# Swapping side chains on a minibinder for an anti-sigma factor antagonist

The target was an anti-sigma factor antagonist from Streptomycetaceae.

Target sequence: MDRQTADSTNRGRLQVTARTEGRSEVVTAAGELDHHTADLLRVPLDEALEQGRSRLVIDCSRLEFCDSTGLNVLLGARLKADAAGGGVHLAGMLPVVARVFEITGADAVFTVHESLEEALAD

Starting minibinder: MTPAEYEAYKKRSFAYFLALNEITGDPEYGNKLIAMIGEGLDSPDPARKFEEIRRFVEAVRAQ

Modelled complex:
């Protein structure tokens, strides 16, 4: 089944898709991550973790907005991934999102990469 | 701010962000706190701005 056909429905301001890439689960978040859209990201992350995939790579290169709820989704996934022996990697954050992480200090608790390629080569 | 003061401010502010999230899931409060933290980074009186952050979180806790 084509992944884009089955679960890539964009019902609002956020589109989330997921794929396995080597030892990593790559979850792409495109658009705006906030309290209205947060479950679109939270659910695929939880599903990957429940299936035993604990090295999560969030492709943030098309993520245009992230508020406090979006940050909490990622922090929650990090706690679960860390507990499973993996972790959460954030790749390619645009400046507006990177600033939210920088001013809060949240960037210190994730592995941050300039690009998806770097995250996958790790 | 000195680099050390900047890092201390972020660390303290992140601790309050985490504390607020344990109190409430309402995005209005979380988003306001992020804005307050950002304003404090450019403030001529960061200690005062941090005290405002502390009072905000404690007021939410008391609700």
């Amino acid at each position: 089944m084509d992944r884009q056909t089955a679960d890539s429905t964009n019902r609002g301001r956020l589109q989330v898709t997921a794929r396995t890439e080597g030892r990593s689960e790559v979850v792409t978040a495109a658009g705006e991550l906030d309290h209205h859209t947060a479950d679109l990201l939270r659910v695929p992350l939880d599903e990957a973790l429940e299936q035993g995939r604990s090295r999560l790579v969030i492709d943030c290169s098309r993520l245009e907005f992230c508020d406090s709820t979006g940050l909490n989704v990622l922090l929650g996934a990090r706690l679960k991934a860390d507990a499973a022996g993996g972790g959460v990697h954030l790749a390619g954050m645009l400046p507006v999102v990177a600033r939210v992480f920088e001013i809060t200090g949240a960037d210190a608790v994730f592995t941050v990469h300039e690009s998806l390629e770097e995250a996958l080569a790790d | 701010m000195t680099p050390a003061e900047y890092e201390a401010y972020k660390k303290r502010s992140f601790a309050y962000f985490l504390a607020l999230n344990e109190i409430t899931g309402d995005p209005e409060y979380g988003n306001k706190l992020i804005a307050m933290i950002g304003e404090g980074l450019d403030s001529p009186d960061p200690a005062r701005k941090f005290e405002e952050i502390r009072r905000f979180v404690e007021a939410v806790r008391a609700q």

Nothing was measured in a lab: every structure and every effect on binding was a computed prediction.

## 1. Asn31Tyr

Asn31, on the binder's second helix, hydrogen-bonded to the target's Asp67 and Ser68. Following the swap to tyrosine, the binder was predicted to hold the target far less tightly. The variant could not be placed on the target with confidence, so its contacts were unknown. A large ring probably did not fit where a compact polar group had sat. The starting design remained the current lead.

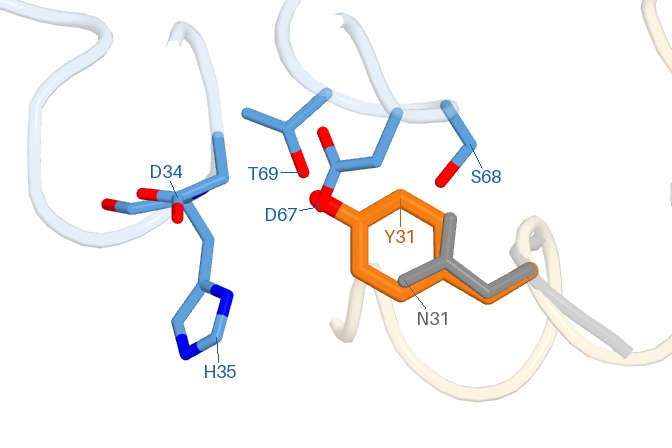
Asn31Tyr laid onto the earlier design's pose, with the old side chain gray, the new one orange, and target residues including His35, Asp67 and Ser68 blue. Dashes in these pictures mark polar contacts in a single prediction; some don't hold up in repeat predictions, and the text doesn't count them.

## 2. Leu18Tyr

Leu18, on the binder's first helix, only grazed the target's Leu75. The computed verdict on tyrosine was a loss, and the swap was dropped. The ring brushed target Leu75 and Leu79 without settling against either. The extra bulk apparently bought no useful packing, though such faint contacts did not explain the decline.

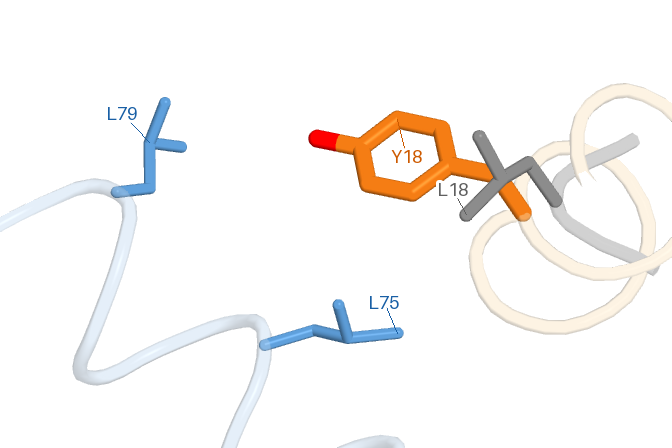
Leu18Tyr beside the target's Leu75 and Leu79.

## 3. Phe14Asn

Phe14, on the binder's first helix, nestled against the target's Leu75, Thr104 and Ala106. In the prediction, asparagine seemed to hurt binding badly, and it was not kept. It touched target Thr104 and Gly105 but gave up Leu75 and Ala106, while nearby contacts rearranged. A small polar amide was probably a poor cover for this largely nonpolar patch.

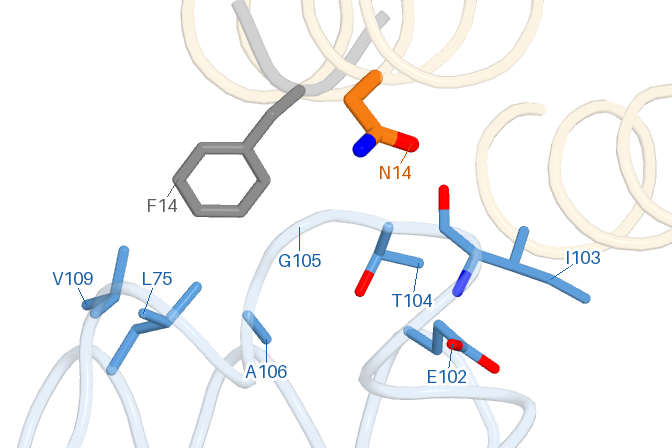
Phe14Asn with target Leu75, Thr104, Gly105, Ala106 and their neighbors.

## 4. Arg12Met

Arg12, also on the binder's first helix, had no stable contact with the target. The methionine variant gave a gain in predicted affinity and became the current lead. Met12 made no lasting contact either. Elsewhere, binder Phe14 picked up target Gly105, and binder Lys10 let go of target Ile103. The effect may have been indirect, but the contacts offered no clear cause.

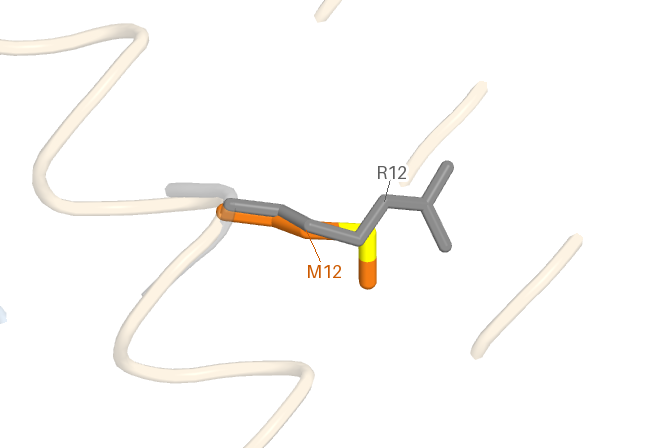
Arg12Met, with no target residue near enough to draw.

## 5. Ala4Glu, Lys10Arg and Val57Ile

On the binder's first helix, Lys10 rested against the target's Gly105. Ala4 on the same helix and Val57 on the third had no regular partner across the interface. Against the target, this variant was predicted to perform better than the current lead, and all three swaps were carried forward.

Arg10 formed salt bridges with target Glu102 and Asp107, hydrogen-bonded to the Glu102 backbone and lay against Glu102 and Gly105. Binder Tyr6 also settled against Glu102, while the new Glu4 and Ile57 stayed out of the interface. Arginine's broad, positively charged tip suits such an acidic patch, but the swaps came together, so none could take the credit alone.

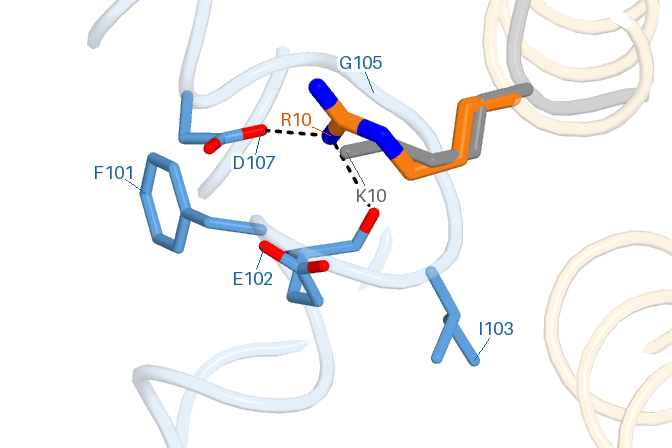
Lys10Arg among target residues including Glu102, Gly105 and Asp107.

## 6. Asn31Asp

The binder's Asn31 still hydrogen-bonded to the target's Asp67 and Ser68. What aspartate did to modelled binding was leave it about as it was, so the current lead stood. Asp31 kept hydrogen bonds to Ser68, but lost the bond to Asp67 and put a negative charge beside it. Similar size and a preserved link to Ser68 may have made that repulsion tolerable.

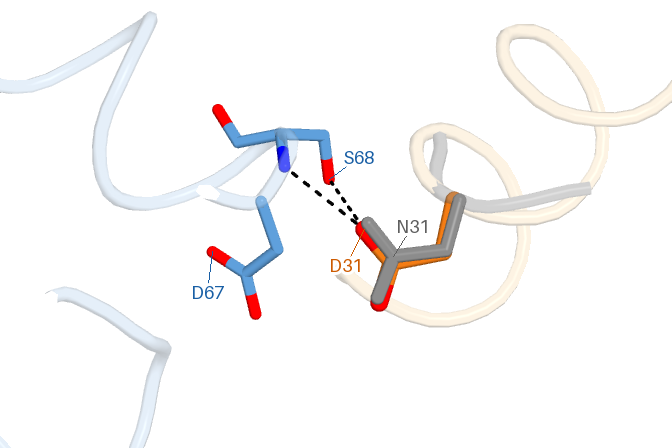
Asn31Asp next to the target's Asp67 and Ser68.

## 7. Arg10His

The binder's Arg10 paired with the target's Glu102 and Asp107 and leaned on Gly105. Following the swap to histidine, the binder was expected to bind far less tightly, and arginine stayed. His10 retained only the Gly105 contact, and binder Tyr6 lost its close fit against Glu102. The missing salt bridges need not have been the cause: a stiff ring near the backbone may simply have fitted poorly.

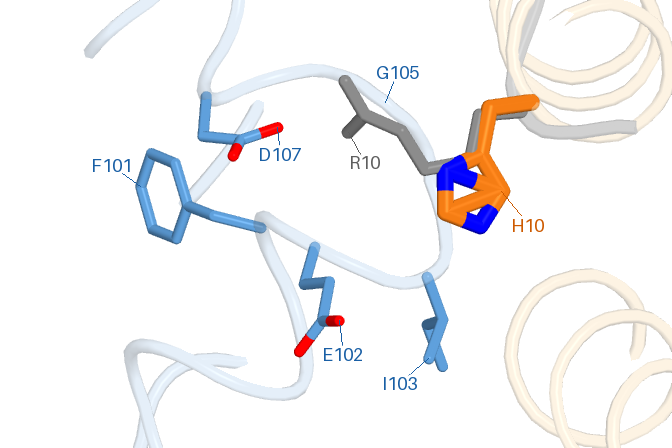
Arg10His with the target's Glu102, Gly105, Asp107 and nearby residues.

## 8. Asn31Tyr

Tyrosine again replaced the binder's Asn31, the partner of target Asp67 and Ser68, this time in the updated lead. The predicted verdict was a heavy loss, and the swap was discarded. Once more, no reliable binding arrangement emerged. The improvements elsewhere had apparently done nothing to make room for a large ring here.

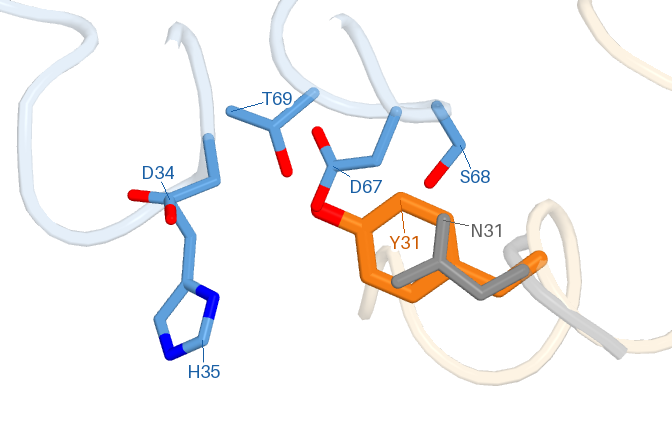
Asn31Tyr overlaid on the earlier design's pose, near target Asp34, His35, Asp67, Ser68 and Thr69.

## 9. Arg10Lys, Ala15Glu and Asn31Asp

Binder Arg10 engaged target Glu102, Gly105 and Asp107, and binder Asn31 held target Asp67 and Ser68. Ala15, on the binder's first helix, had no consistent contact. Together the swaps seemed to hurt predicted binding, and none was kept.

Lys10 lay against Glu102 without salt bridges, and binder Tyr6 lost its packing there. Glu15 found no partner, while Asp31 again bonded to Ser68 beside the like-charged Asp67. Since Asn31Asp alone had been neutral, suspicion fell on the other two swaps, whose effects could not be separated.

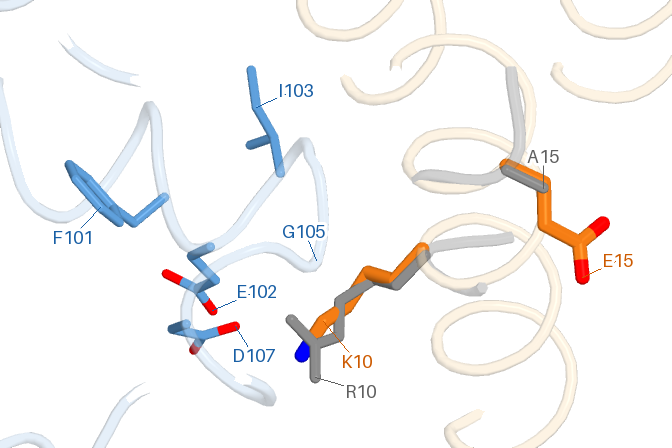
Arg10Lys and Ala15Glu, with target residues including Glu102, Gly105 and Asp107.

## 10. Phe17Ile

Phe17, on the binder's first helix, spread across the target's Ser68, Leu71, Asn72 and Leu75. The isoleucine variant showed a large loss of predicted affinity and was set aside. Ile17 reached only target Ser68 and Thr104. Other contacts shifted too, with binder Tyr6 losing its hold on target Glu102. Being hydrophobic was apparently not enough, as a shorter, branched side chain could not cover the target helix as a flat ring did.

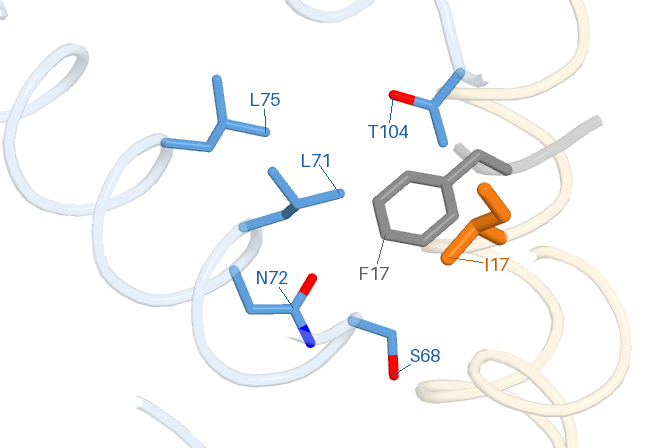
Phe17Ile with the target's Ser68, Leu71, Asn72, Leu75 and Thr104.

## 11. Pro27Tyr

Pro27, early in the binder's second helix, sat against His35 in a target loop. The tyrosine variant was predicted to perform on par with the current lead, which stayed in place. Tyr27 kept the His35 contact, and its backbone hydrogen-bonded to target Ser68. The position seemed to have room for a larger residue without rewarding it.

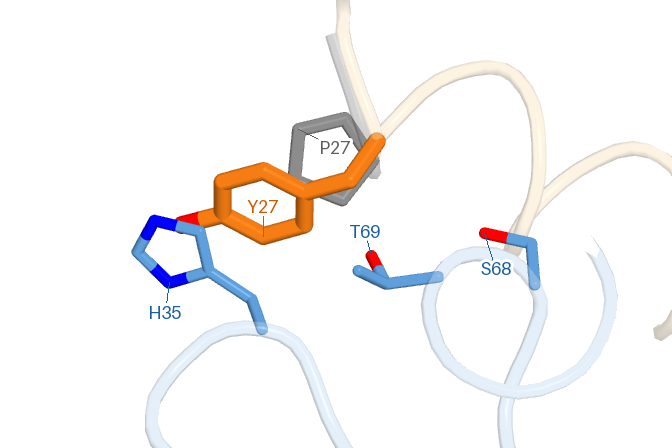
Pro27Tyr near the target's His35, Ser68 and Thr69.

## 12. Leu41Gly

Leu41, toward the far end of the binder's second helix, rested on the target's Ile103. What removing its side chain did to computed binding was leave it roughly unchanged, and the swap was not adopted. Gly41 merely skimmed target Arg99. The leucine contact probably contributed little, a reminder that a hydrophobic contact can be visible without being important.

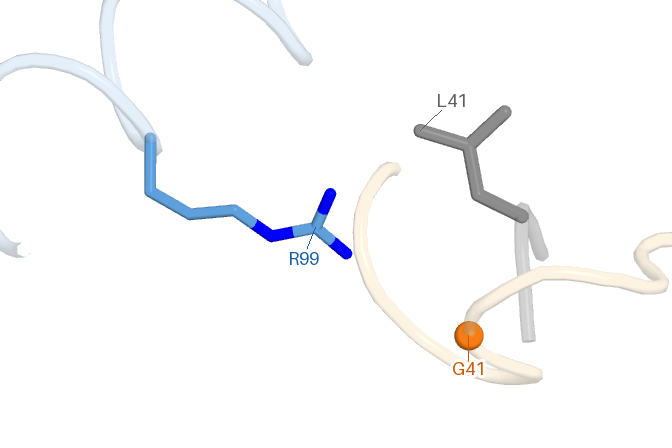
Leu41Gly near target Arg99, with the old binder laid onto the new pose.

## 13. Tyr6Met

Tyr6, on the binder's first helix, lay against the target's Glu102 and hydrogen-bonded to it. Methionine seemed to hurt modelled binding, so tyrosine stayed. Met6 made no stable contact, and binder Arg10 also lost its packing against Glu102. A flexible chain probably could not replace the broad, rigid face of the ring.

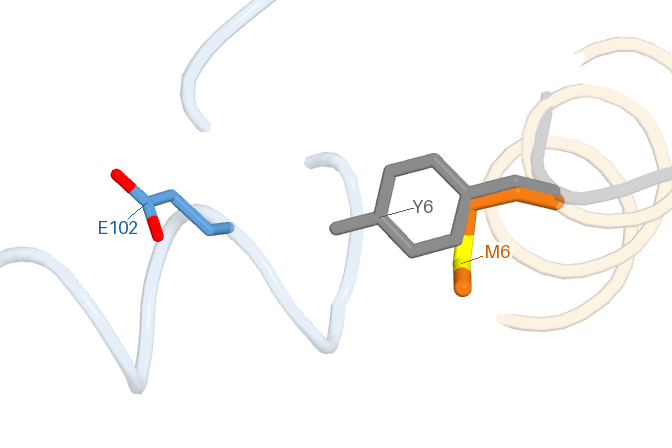
Tyr6Met beside the target's Glu102.

## 14. Gly40Ala

Gly40, in the binder's second helix, had no persistent contact with the target. The alanine variant brought a gain in predicted affinity and became the current lead. Ala40 also stayed out of the interface, but binder Ser13 gained a hydrogen bond to the backbone of target Ile103. Alanine favors helices more than glycine does, so it may have steadied the binder's fold.

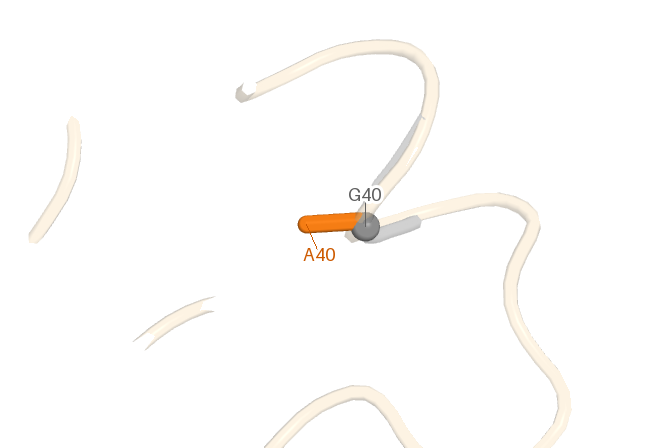
Gly40Ala, with no target residue within drawing range.

## 15. Phe14Asn

By now the binder's Phe14 touched target Leu75, Thr104, Gly105, Ala106 and Val109, and shared a backbone hydrogen bond with Thr104. Against the target, the asparagine variant was predicted to perform far worse than the current lead and was dropped. Asn14 held only Thr104 and Gly105, and binder Phe17 lost Leu75. As before, the patch seemed to need a large nonpolar group.

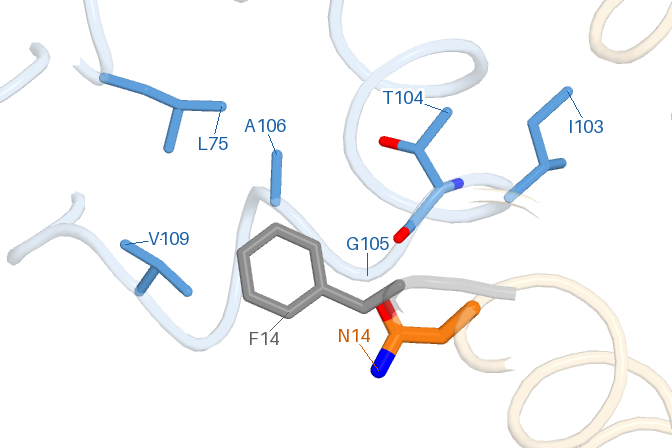
Phe14Asn among target residues including Leu75, Thr104, Gly105, Ala106 and Val109.

## 16. Tyr6Phe

The binder's Tyr6 met target Glu102 through both packing and a hydrogen bond, and phenylalanine removed only its hydroxyl. What this did to predicted binding was leave it much the same, so the current lead was retained. Phe6 still lay against Glu102, without the hydrogen bond. Alongside the methionine result, this suggested that the ring mattered more than the hydroxyl.

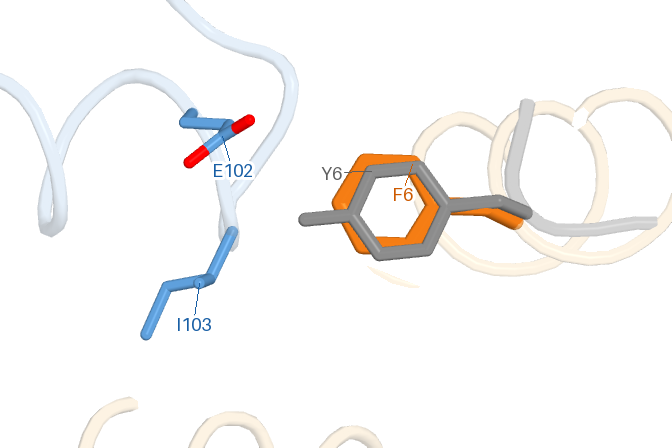
Tyr6Phe with the target's Glu102 and Ile103.

## 17. Phe17Tyr, Pro27Leu and Ile37Phe

Binder Phe17 covered target Ser68, Leu71, Asn72 and Leu75. On the binder's second helix, Pro27 met target His35 and Ile37 met target Ile103. Following these swaps, the binder was expected to bind about as tightly as the current lead, and none was carried forward.

Tyr17 preserved the ring's contacts and added hydrogen bonds to Asn72 and the Ser68 backbone. Leu27 stayed on His35, and Phe37 touched target Thr104 as well as Ile103. Binder Ile34 also reached Ile103, but binder Asn31 lost its hydrogen bond to target Asp67. Keeping an aromatic ring at position 17 probably preserved the fit, although gains and losses could have cancelled.

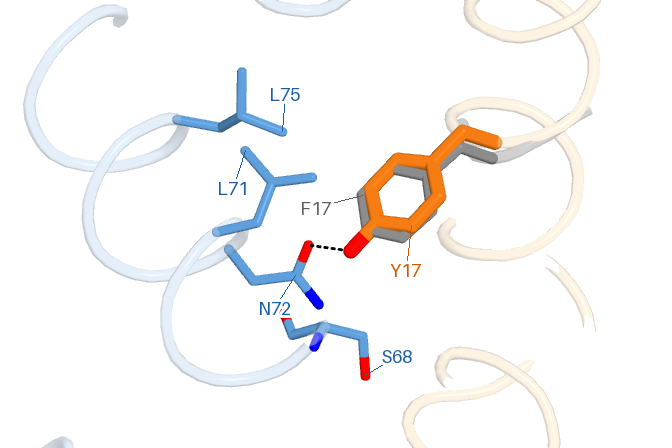
Phe17Tyr with the target's Ser68, Leu71, Asn72 and Leu75.

## 18. Gly30Ser

Gly30, on the binder's second helix, made only glancing contact with the target's Ser68. The computed verdict on serine was neutral, and glycine stayed. Ser30 touched the same residue just as lightly. There seemed to be space for a small side chain, but its hydroxyl found no hydrogen-bond partner on the target.

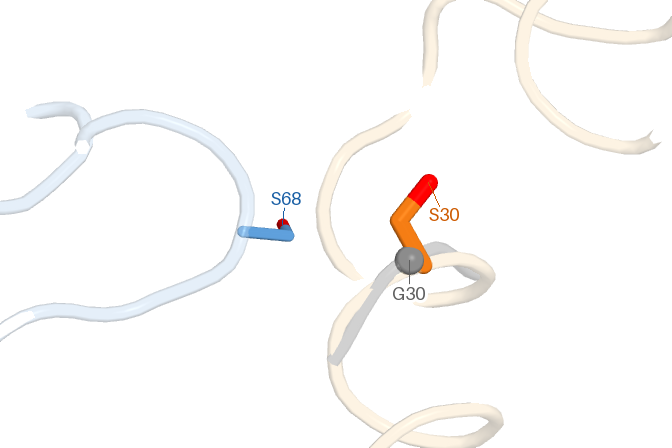
Gly30Ser beside the target's Ser68.

## 19. Arg10Thr

In the current lead, Arg10 formed a salt bridge with target Asp107, leaned on Gly105 and hydrogen-bonded to the Glu102 backbone. The swap to threonine seemed not to matter for predicted binding and was not kept. Thr10 gave up those contacts and settled against target Ile103. That nonpolar contact may have compensated, which suggested that a positive charge was only one way to fill this position.

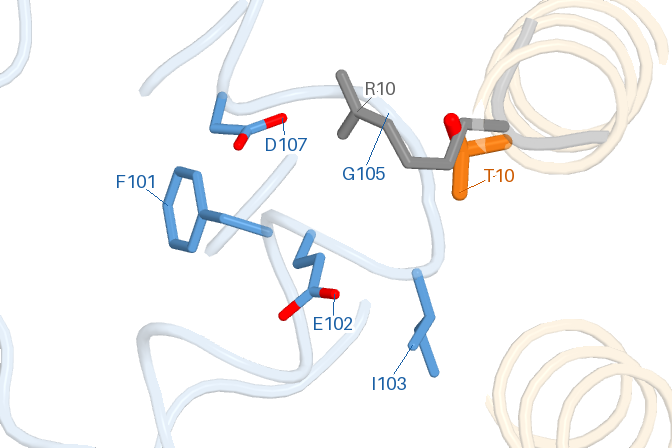
Arg10Thr among target residues including Glu102, Ile103, Gly105 and Asp107.

## The resulting design

The best design overall was variant 14, carrying Ala4Glu, Lys10Arg, Arg12Met, Gly40Ala and Val57Ile. It was predicted to bind far better than the starting design, and its interface was modelled with confidence.

Final sequence: MTPEEYEAYRKMSFAYFLALNEITGDPEYGNKLIAMIGEALDSPDPARKFEEIRRFIEAVRAQ

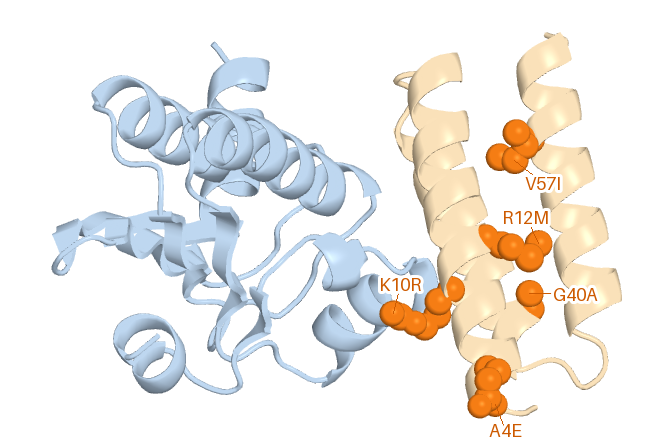
The whole final complex, with the target pale blue, the binder pale orange and the side chains that differ from the start as orange spheres.

## What this target wants from a binder

Above all, the predictions favored aromatic rings on the binder's first helix. Phe14 covered the target patch around Leu75, Thr104 and Ala106, while Phe17 lay along the target helix from Ser68 to Leu75. Tyrosine was tolerated at 17, though only tested alongside other swaps. At binder position 6, either tyrosine or phenylalanine served against target Glu102.

At binder position 31, the predictions favored a compact polar residue, asparagine or aspartate, bonded to target Ser68. Position 10 accepted arginine reaching toward target Glu102 and Asp107, or threonine against Ile103. Binder positions 27, 30 and 41 tolerated the swaps tried, and Met12 and Ala40 improved predicted binding from outside the interface. The final model also linked binder Asn21 to target Asn72 and binder Asp42 to target Arg99, but no swap tested their worth.

The predictions argued most strongly against a small polar residue at binder position 14, a branched aliphatic one at 17, a bulky ring at 31 and histidine at 10. Methionine at 6 and tyrosine at 18 carried smaller predicted costs, but were also best avoided.